# Tuning a nanobody against glutamate–tRNA ligase

The target is glutamate–tRNA ligase from Eggerthellaceae.

Target sequence: MFDGPNVTLDEKSVAKVLTKEGARADEVLVAVRAILANESNPWECDPLQDACRALTETLDLKAKFIFQPIRVAVTGSQVSPPLFESIELMDRNDVVARIDYTLKTVFNK

Starting nanobody, numbered sequentially: QVQLVESGGGLVQAGGSLRLSCAASGFTLSAYVVYWYRQAPGKEREWVAAISKKGTKTEYADSVKGRFTISRDNAKNTVYLQMNSLKPEDTAVYYCYVMSRYNYWGQGTQVTVSA

Predicted starting complex, target first:
Amino acid sequence: MFDGPNVTLDEKSVAKVLTKEGARADEVLVAVRAILANESNPWECDPLQDACRALTETLDLKAKFIFQPIRVAVTGSQVSPPLFESIELMDRNDVVARIDYTLKTVFNK
Amino acid sequence: QVQLVESGGGLVQAGGSLRLSCAASGFTLSAYVVYWYRQAPGKEREWVAAISKKGTKTEYADSVKGRFTISRDNAKNTVYLQMNSLKPEDTAVYYCYVMSRYNYWGQGTQVTVSA
């Protein structure tokens, strides 16, 4: 079975990061999806990280509220391999599919 | 049954070399990014290297760049870590890891580098 979209989401990480009051993780993941799905954005660690970090200004959230939801959605846990180095090594469509899976299963979107 | 099995560890003098292998059974390794981690006594597990599905892209922790080379042979369902210019600081249990639905870890192989 293709494992890209079927990441196992750690229940403690979901509670602490995704469904925590004030995290706005569904808004974050929707915005991140738009960045990562945009083929005009280079699929490279630094440009992707910079584009996602810019969401701190757009969404008025501190950096951890941007990056931790990405980490849980893409890797399944708060504890993971280096995030953007991992993303760079993955196929774009696989990463987007993991975000979509998380939005559907955690947020019913 | 799904397994990752590391091998190739041992005792080596500083400046020496070792080649670690990570063999997968029960699933096809070429579908995944594969990672090497290590854990020294009393320390947290730390990332060492990673390789893309086709082996065309690699990443390394700063502490091992230029000394370690990750590679894969998808026909043999195996990933390798060539470790050169070894230092005592490289002493650790080395694990391979596949970030998948099941988050597979191997059992680890001990590398000990003596002064």

Every structure and binding change here is a computational prediction, not an experimental observation.

## Candidate 1

Q: Is Ser52Pro + Tyr97Phe expected to raise or lower affinity?

A: It is expected to lower it. In the starting nanobody, our baseline, Ser52 in CDR2 rests against target Leu89, and Tyr97 in CDR3 grazes target Pro81. The variant cannot be placed reliably on the target. Proline may strain CDR2, or the tyrosine hydroxyl may matter. Neither mutation is kept.

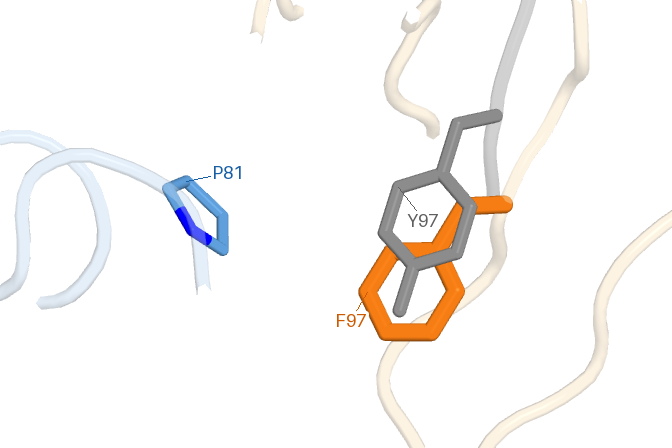
Tyr97Phe beside target Pro81, with the old side chain gray, the new one orange and target residues blue. The close-ups each come from a single predicted structure, whose polar contacts are dashed; only those that persist from model to model count as bonds in the text.

## Candidate 2

Q: Would Tyr35Lys + Ser100Thr + Tyr102Arg make the binder worse or better?

A: Worse, by prediction, so the baseline stays. Tyr35 in CDR1 lies against target Pro81 and Ser86 and hydrogen-bonds to the serine. In CDR3, Ser100 and Tyr102 only brush target Asp3 and Thr8, respectively. No dependable complex emerges, plausibly because lysine puts a charge where a ring fitted.

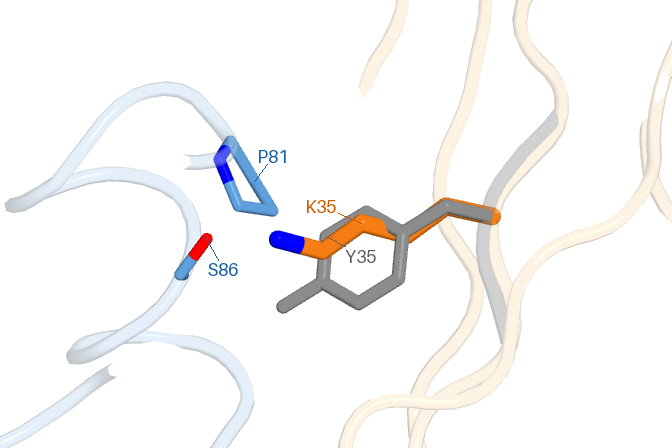
Tyr35Lys, overlaid on the earlier pose, with target Pro81 and Ser86.

## Candidate 3

Q: Is the Tyr35Phe + Met99Asp variant likely to gain or lose affinity?

A: It is likely to lose affinity, and is dropped. Phenylalanine keeps the ring at 35 but cannot hydrogen-bond to target Ser86. Aspartate replaces the greasy CDR3 methionine touching target Thr75 with a short, charged group that is costly to bury. Either could explain why the modelled pose becomes uncertain.

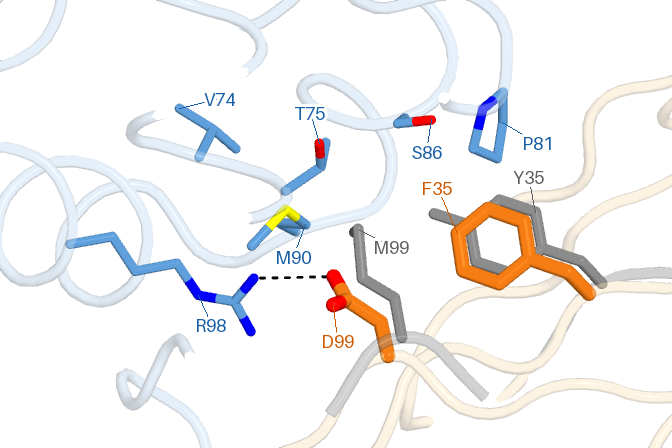
Met99Asp and Tyr35Phe near target Thr75, Pro81 and Ser86.

## Candidate 4

Q: Is Val33Ile + Tyr35Lys + Lys53Asn predicted to bind more tightly than the baseline?

A: No, predicted binding is weaker, with no trustworthy pose. Val33 in CDR1 contacts target Leu89, and isoleucine adds only a little bulk. The likelier costs are losing the Tyr35 ring and the salt bridges from CDR2's Lys53 to target Asp91 and Asp94. The starting design remains the baseline.

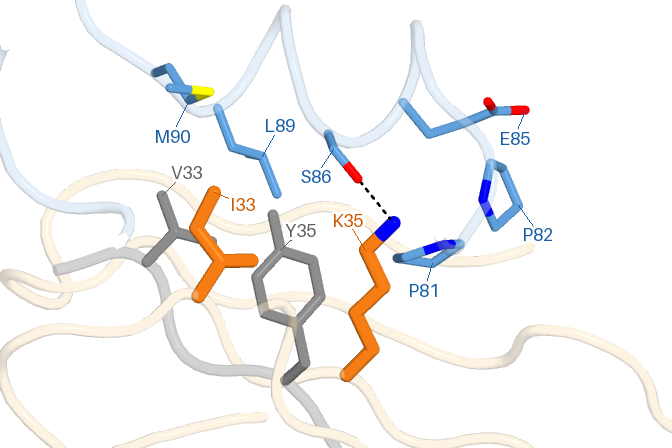
Tyr35Lys and Val33Ile near target Pro81, Ser86 and Leu89.

## Candidate 5

Q: Is Met99Phe + Tyr102Asp expected to enhance or reduce affinity?

A: It is expected to enhance it. Phe99 keeps methionine's contact with target Thr75 and also reaches target Pro81, whose ring is a natural partner for an aromatic side chain. Asp102 skims target Thr8, as tyrosine did. Elsewhere, the binder's Val33 picks up target Met90, and its framework Trp47 picks up target Pro81.

The contacts point to Phe99, though the mutations are not separated here. Both enter the baseline.

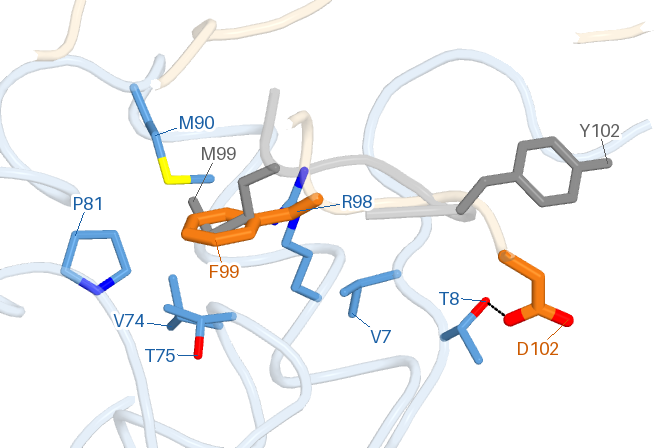
Met99Phe and Tyr102Asp near target Thr8, Thr75 and Pro81.

## Candidate 6

Q: In the model, would Tyr32Thr + Ser52Leu make binding worse or better?

A: Much worse, and both are discarded. Tyr32 in CDR1 now lightly touches target Phe2, while Ser52 sits against target Leu89. Leucine might seem a good hydrophobic partner for that residue, but it could crowd a space that serine fits. Threonine also shortens the reach of position 32. The variant has no convincing pose to tell these apart.

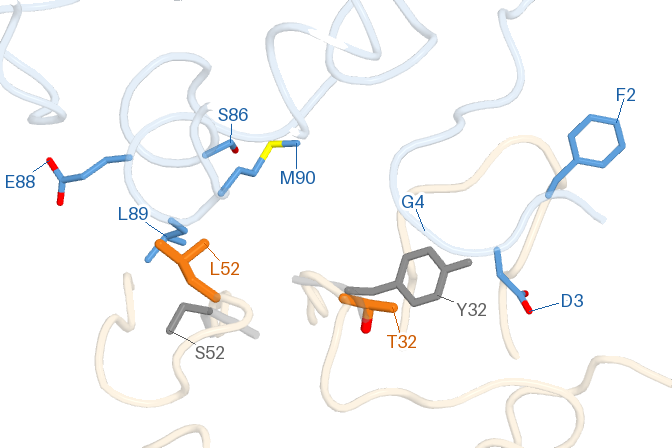
Ser52Leu and Tyr32Thr, overlaid on the earlier pose, near target Phe2 and Leu89.

## Candidate 7

Q: Is Val33Met + Ile51Tyr + Lys57Met likely to gain or lose affinity?

A: It is likely to lose a great deal. The binder's Val33 meets target Leu89 and Met90, and in CDR2, Lys57 leans on that same leucine while Ile51 grazes it. Larger side chains at 33 and 51 may overfill the area or distort the loops. The model finds no clear docking arrangement, and the baseline stands.

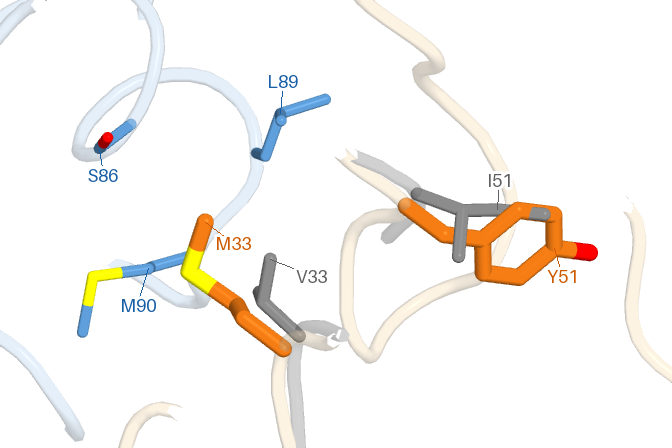
Val33Met and Ile51Tyr, overlaid on the earlier pose, near target Ser86, Leu89 and Met90.

## Candidate 8

Q: Is Phe99Tyr + Ser100Thr predicted to bind more tightly than the baseline?

A: No, predicted binding is far weaker and the pose is unresolved. Tyrosine adds a hydroxyl to the ring lying against target Thr75 and Pro81, where it may lack room or a partner. Threonine adds a branch at 100, which loosely borders target Phe2 and Asn6 through Thr8. Neither is carried forward.

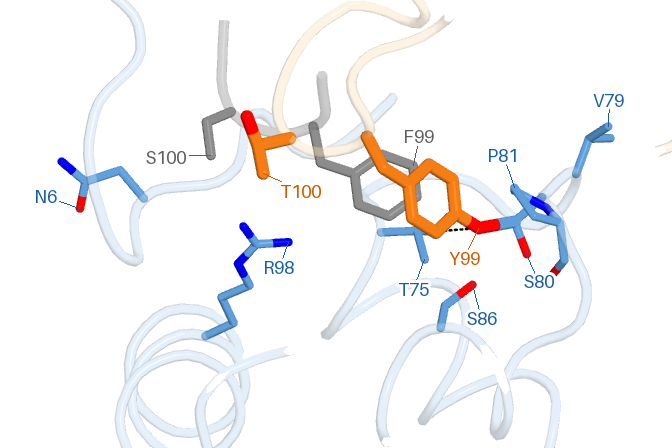
Phe99Tyr and Ser100Thr near target Asn6, Thr75 and Pro81.

## Candidate 9

Q: Is Val33Ile + Ala50Lys expected to raise or lower affinity?

A: It is expected to lower it sharply, leaving the baseline unchanged. Isoleucine modestly enlarges the side chain facing target Leu89 and Met90. The more drastic change is in CDR2, where tiny Ala50, just within reach of target Leu89, becomes long and charged. That lysine is the likelier reason no credible complex forms in the model.

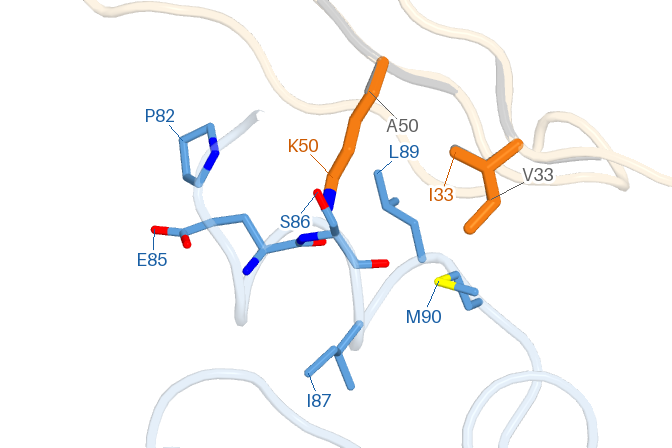
Val33Ile and Ala50Lys, overlaid on the earlier pose, near target Glu85, Leu89 and Met90.

## Candidate 10

Q: Would Tyr32Phe + Lys57His + Phe99Gln make the binder worse or better?

A: Far worse, the model predicts, and it cannot settle on a pose. Position 32 loses its hydroxyl near target Phe2, and position 57 trades a flexible chain for a ring beside target Leu89. Glutamine replaces the aromatic surface against target Thr75 and Pro81 with a polar amide, perhaps the largest cost. All three are set aside.

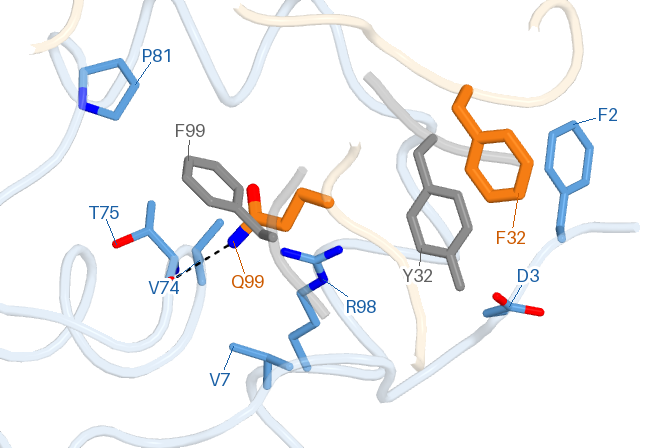
Phe99Gln and Tyr32Phe near target Phe2, Thr75 and Pro81.

## Candidate 11

Q: Is Phe27Leu + Ala50Ser likely to gain or lose affinity?

A: It is likely to lose heavily, so the baseline holds. Phe27 in CDR1 has no stable target contact, and the binder's Ala50 only brushes target Leu89, yet the variant cannot be docked with confidence. The contacts do not explain this. Phe27 often supports CDR1 from within, so loop shape is one possibility.

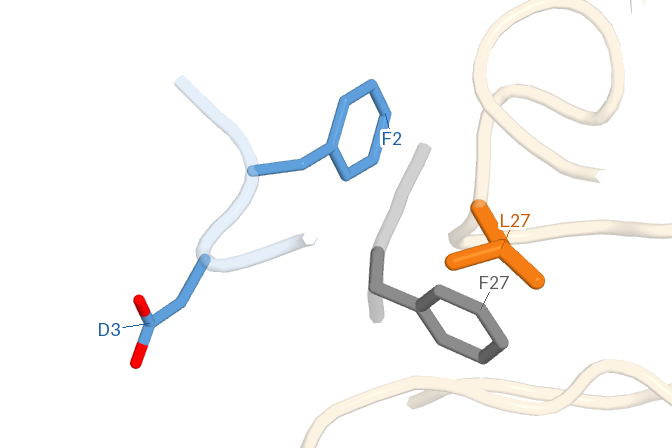
Phe27Leu with target Phe2 and Asp3.

## Candidate 12

Q: Is Val33Ile + Thr58Ala + Arg101Leu predicted to bind more tightly than the baseline?

A: Yes, predicted binding is tighter, and the pose shifts. In CDR3, Arg101 had a salt bridge with target Asp3, whereas Leu101 settles against target Thr8. Ile33 keeps target Leu89 but lets go of Met90. Ala58 in CDR2 grazes target Leu89, as threonine did.

The binder's Trp47, Glu59 and Tyr97 gain contact with target Glu85, Glu88 and Pro81, respectively. Its Tyr37 and Trp47 leave target Pro81, and its Lys53 loses the salt bridge to target Asp91. The new fit apparently outweighs the lost charge pairs. No single mutation can be credited, and all three join the baseline.

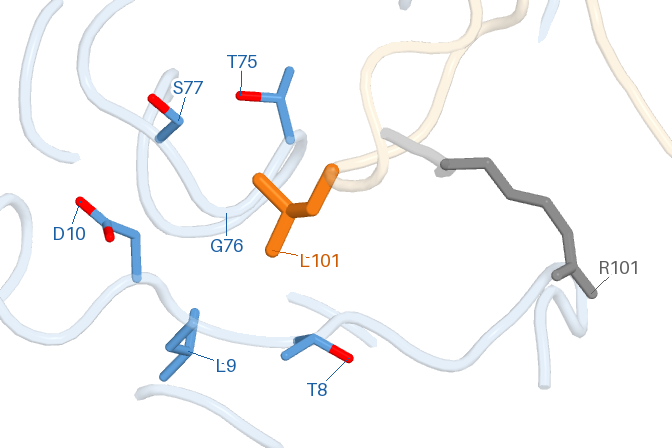
Arg101Leu, with the old binder overlaid on the new pose, near target Thr8, Leu9 and Asp10.

## Candidate 13

Q: Is Tyr35His + Phe99Tyr expected to enhance or reduce affinity?

A: It is expected to reduce it greatly, and no reliable pose remains. Both binder rings contact target Pro81. Histidine is smaller than tyrosine and may fall short of the hydrogen bond to target Ser86, while tyrosine at 99 again brings a hydroxyl toward the patch around target Thr75. The baseline keeps Tyr35 and Phe99.

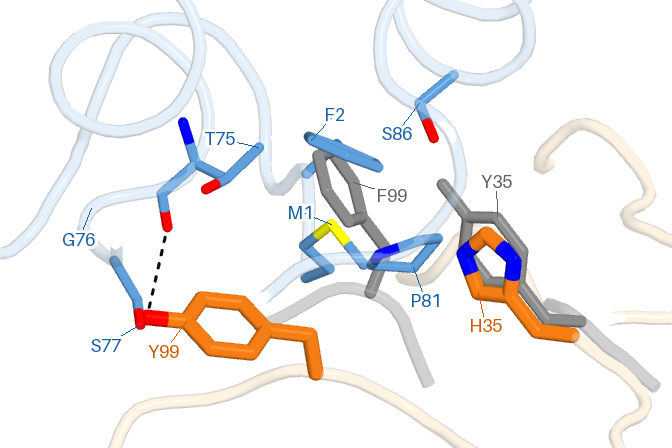
Phe99Tyr and Tyr35His near target Thr75, Pro81 and Ser86.

## Candidate 14

Q: In the model, would Leu101Gly + Asp102Tyr make binding worse or better?

A: Neither, as predicted binding is about the same. Glycine gives up leucine's contact with target Thr8 and only skims target Met1. Position 102 makes no lasting target contact as either residue. This end of CDR3 seems tolerant, unless the two effects cancel. The baseline is retained.

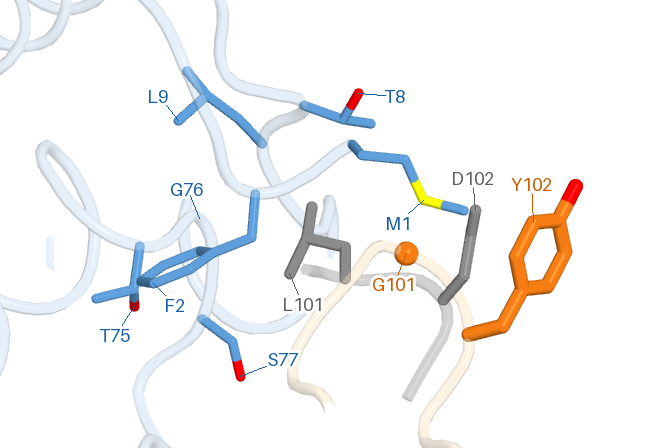
Leu101Gly and Asp102Tyr near target Met1 and Thr8.

## Candidate 15

Q: Is Ile51Ala + Ala58Pro likely to gain or lose affinity?

A: It is likely to lose substantially, and is dropped. Both CDR2 residues have only glancing contact with target Leu89, too little to explain why the model can no longer place the binder. The cause may be internal, since alanine removes hydrophobic support for the loop and proline restricts its backbone.

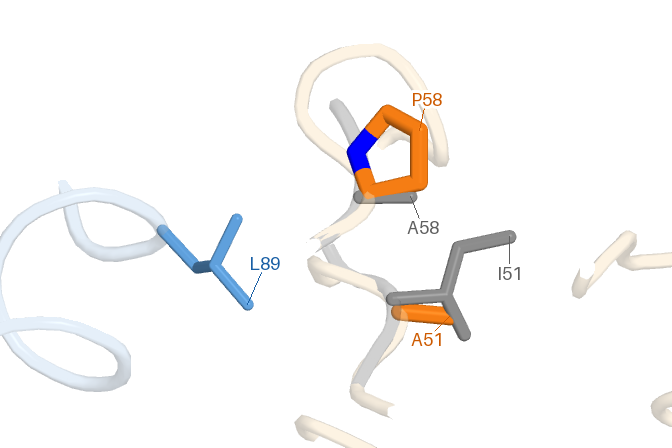
Ile51Ala and Ala58Pro, overlaid on the earlier pose, with target Leu89.

## Candidate 16

Q: Is Tyr32Leu + Lys53Ser predicted to bind more tightly than the baseline?

A: Yes, predicted binding is much tighter. By now, Lys53 only grazes target Gly4. Ser53 instead nestles against target Asp3 and hydrogen-bonds to it, while Leu32 keeps tyrosine's contact with target Phe2.

Backbone-to-backbone hydrogen bonds also appear, from the binder's Ala31 to target Asp3 and from its Ile33 and Phe99 to target Met1, although its Ser100 loses contact with target Phe2. A shorter side chain at 53 may let the start of the target chain lie along CDR1. This becomes the baseline.

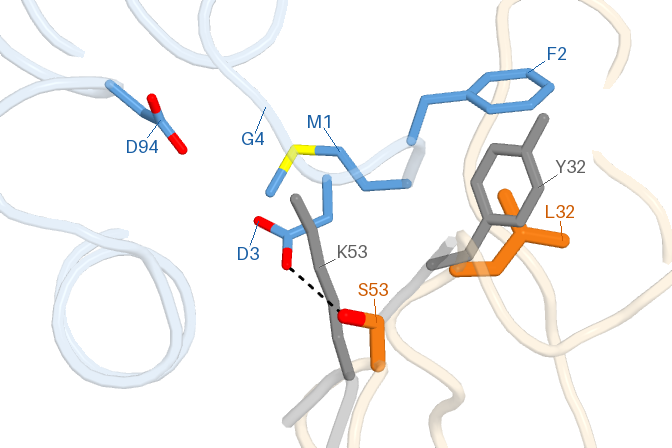
Tyr32Leu and Lys53Ser near target Met1, Phe2, Asp3 and Gly4.

## Candidate 17

Q: Is Tyr35Phe + Leu101Ile expected to raise or lower affinity?

A: It is expected to lower it severely, with no well-defined complex. Leu101 has only slight contact with target Thr8 and Asp10, and its position accepted glycine in candidate 14. Suspicion therefore falls on Phe35, which could still cover target Pro81 but lacks the hydroxyl for target Ser86. Neither mutation is kept.

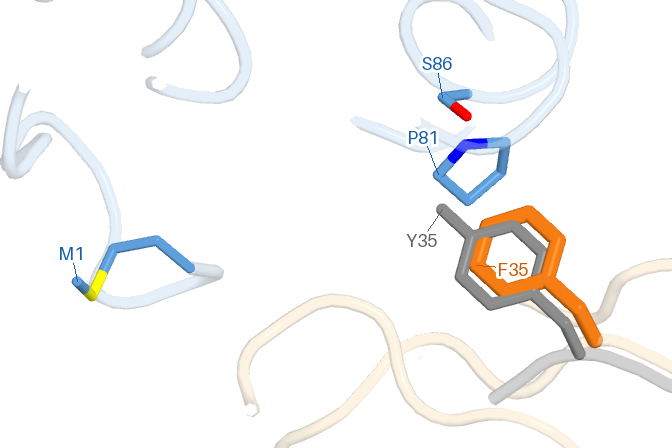
Tyr35Phe near target Met1, Pro81 and Ser86.

## Candidate 18

Q: Would Tyr35Leu + Ile51Val + Ser53Asp make the binder worse or better?

A: Much worse in the prediction, and the pose is again uncertain. Leucine removes both the ring against target Pro81 and the hydrogen bond to target Ser86. Aspartate at 53 would face target Asp3, inviting repulsion where serine donated a hydrogen bond. Valine trims a residue at the edge of target Leu89. The baseline stays.

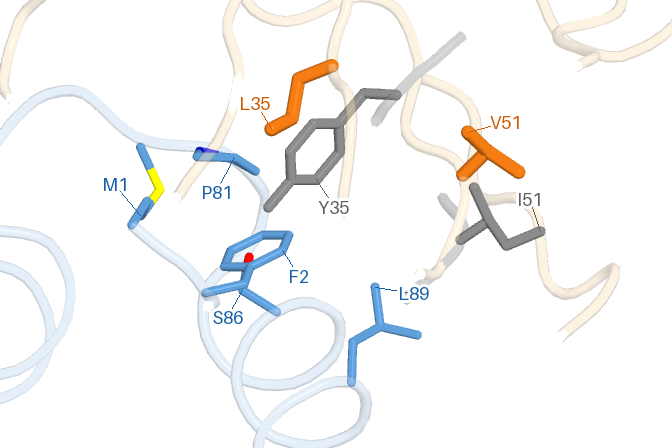
Tyr35Leu and Ile51Val near target Pro81, Ser86 and Leu89.

## Candidate 19

Q: Is Leu32Tyr likely to gain or lose affinity?

A: It is likely to gain affinity. Leucine contacted target Phe2, and the broader tyrosine ring reaches target Met1 as well. The binder's Ala31 also gains contact with target Phe2, and its Ile33 with target Met1.

This lone mutation is kept, and it clarifies candidate 16. With Tyr32 restored, the design differs from candidate 12 only by Lys53Ser, so the serine accounts for that large predicted gain.

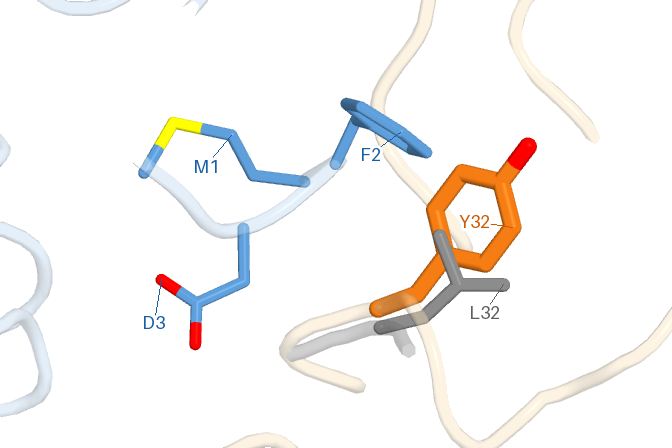
Leu32Tyr near target Met1, Phe2 and Asp3.

## What this target wants

Candidate 19 is the best design overall, with a confidently modelled interface and predicted binding far better than at the start. It carries Val33Ile + Lys53Ser + Thr58Ala + Met99Phe + Arg101Leu + Tyr102Asp.

Final nanobody: QVQLVESGGGLVQAGGSLRLSCAASGFTLSAYIVYWYRQAPGKEREWVAAISSKGTKAEYADSVKGRFTISRDNAKNTVYLQMNSLKPEDTAVYYCYVFSLDNYWGQGTQVTVSA

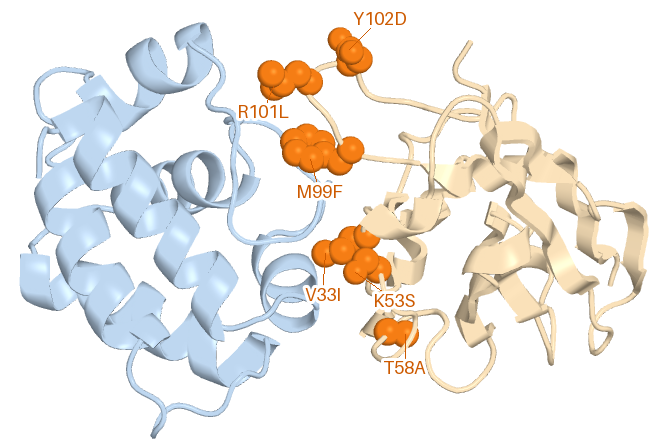
The final complex, with the target pale blue, the binder pale orange and side chains that differ from the start as orange spheres.

The predictions favor aromatic side chains around target Pro81. The binder's Tyr35, Tyr97 and Phe99 all meet it, with Tyr35 hydrogen-bonding to target Ser86 and Phe99 extending to target Met1, Thr75, Ser77 and Ser80. Every candidate that replaces Tyr35 or Phe99 fares worse, though always alongside other mutations.

They also favor a close fit to target Met1, Phe2 and Asp3. That calls for tyrosine over leucine at binder position 32, a small hydrogen-bond donor at 53, and the backbone bonds of Ala31 and Ile33. Next door, Ile33 supplies a medium hydrophobic side chain for target Leu89, and the binder's Trp47 covers target Pro82 and Glu85. Its Glu59 lies against target Glu85 and Glu88, with an untested like-charge pairing at the latter. Positions 101 and 102 appear more forgiving.

The predicted losses argue against charge at binder positions 35 and 99, polar groups on the Phe99 ring, an acid facing target Asp3, and bulk or proline in CDR2 near target Leu89. Even residues with little target contact, such as the binder's Phe27, Ala50 and Ile51, seem best left alone.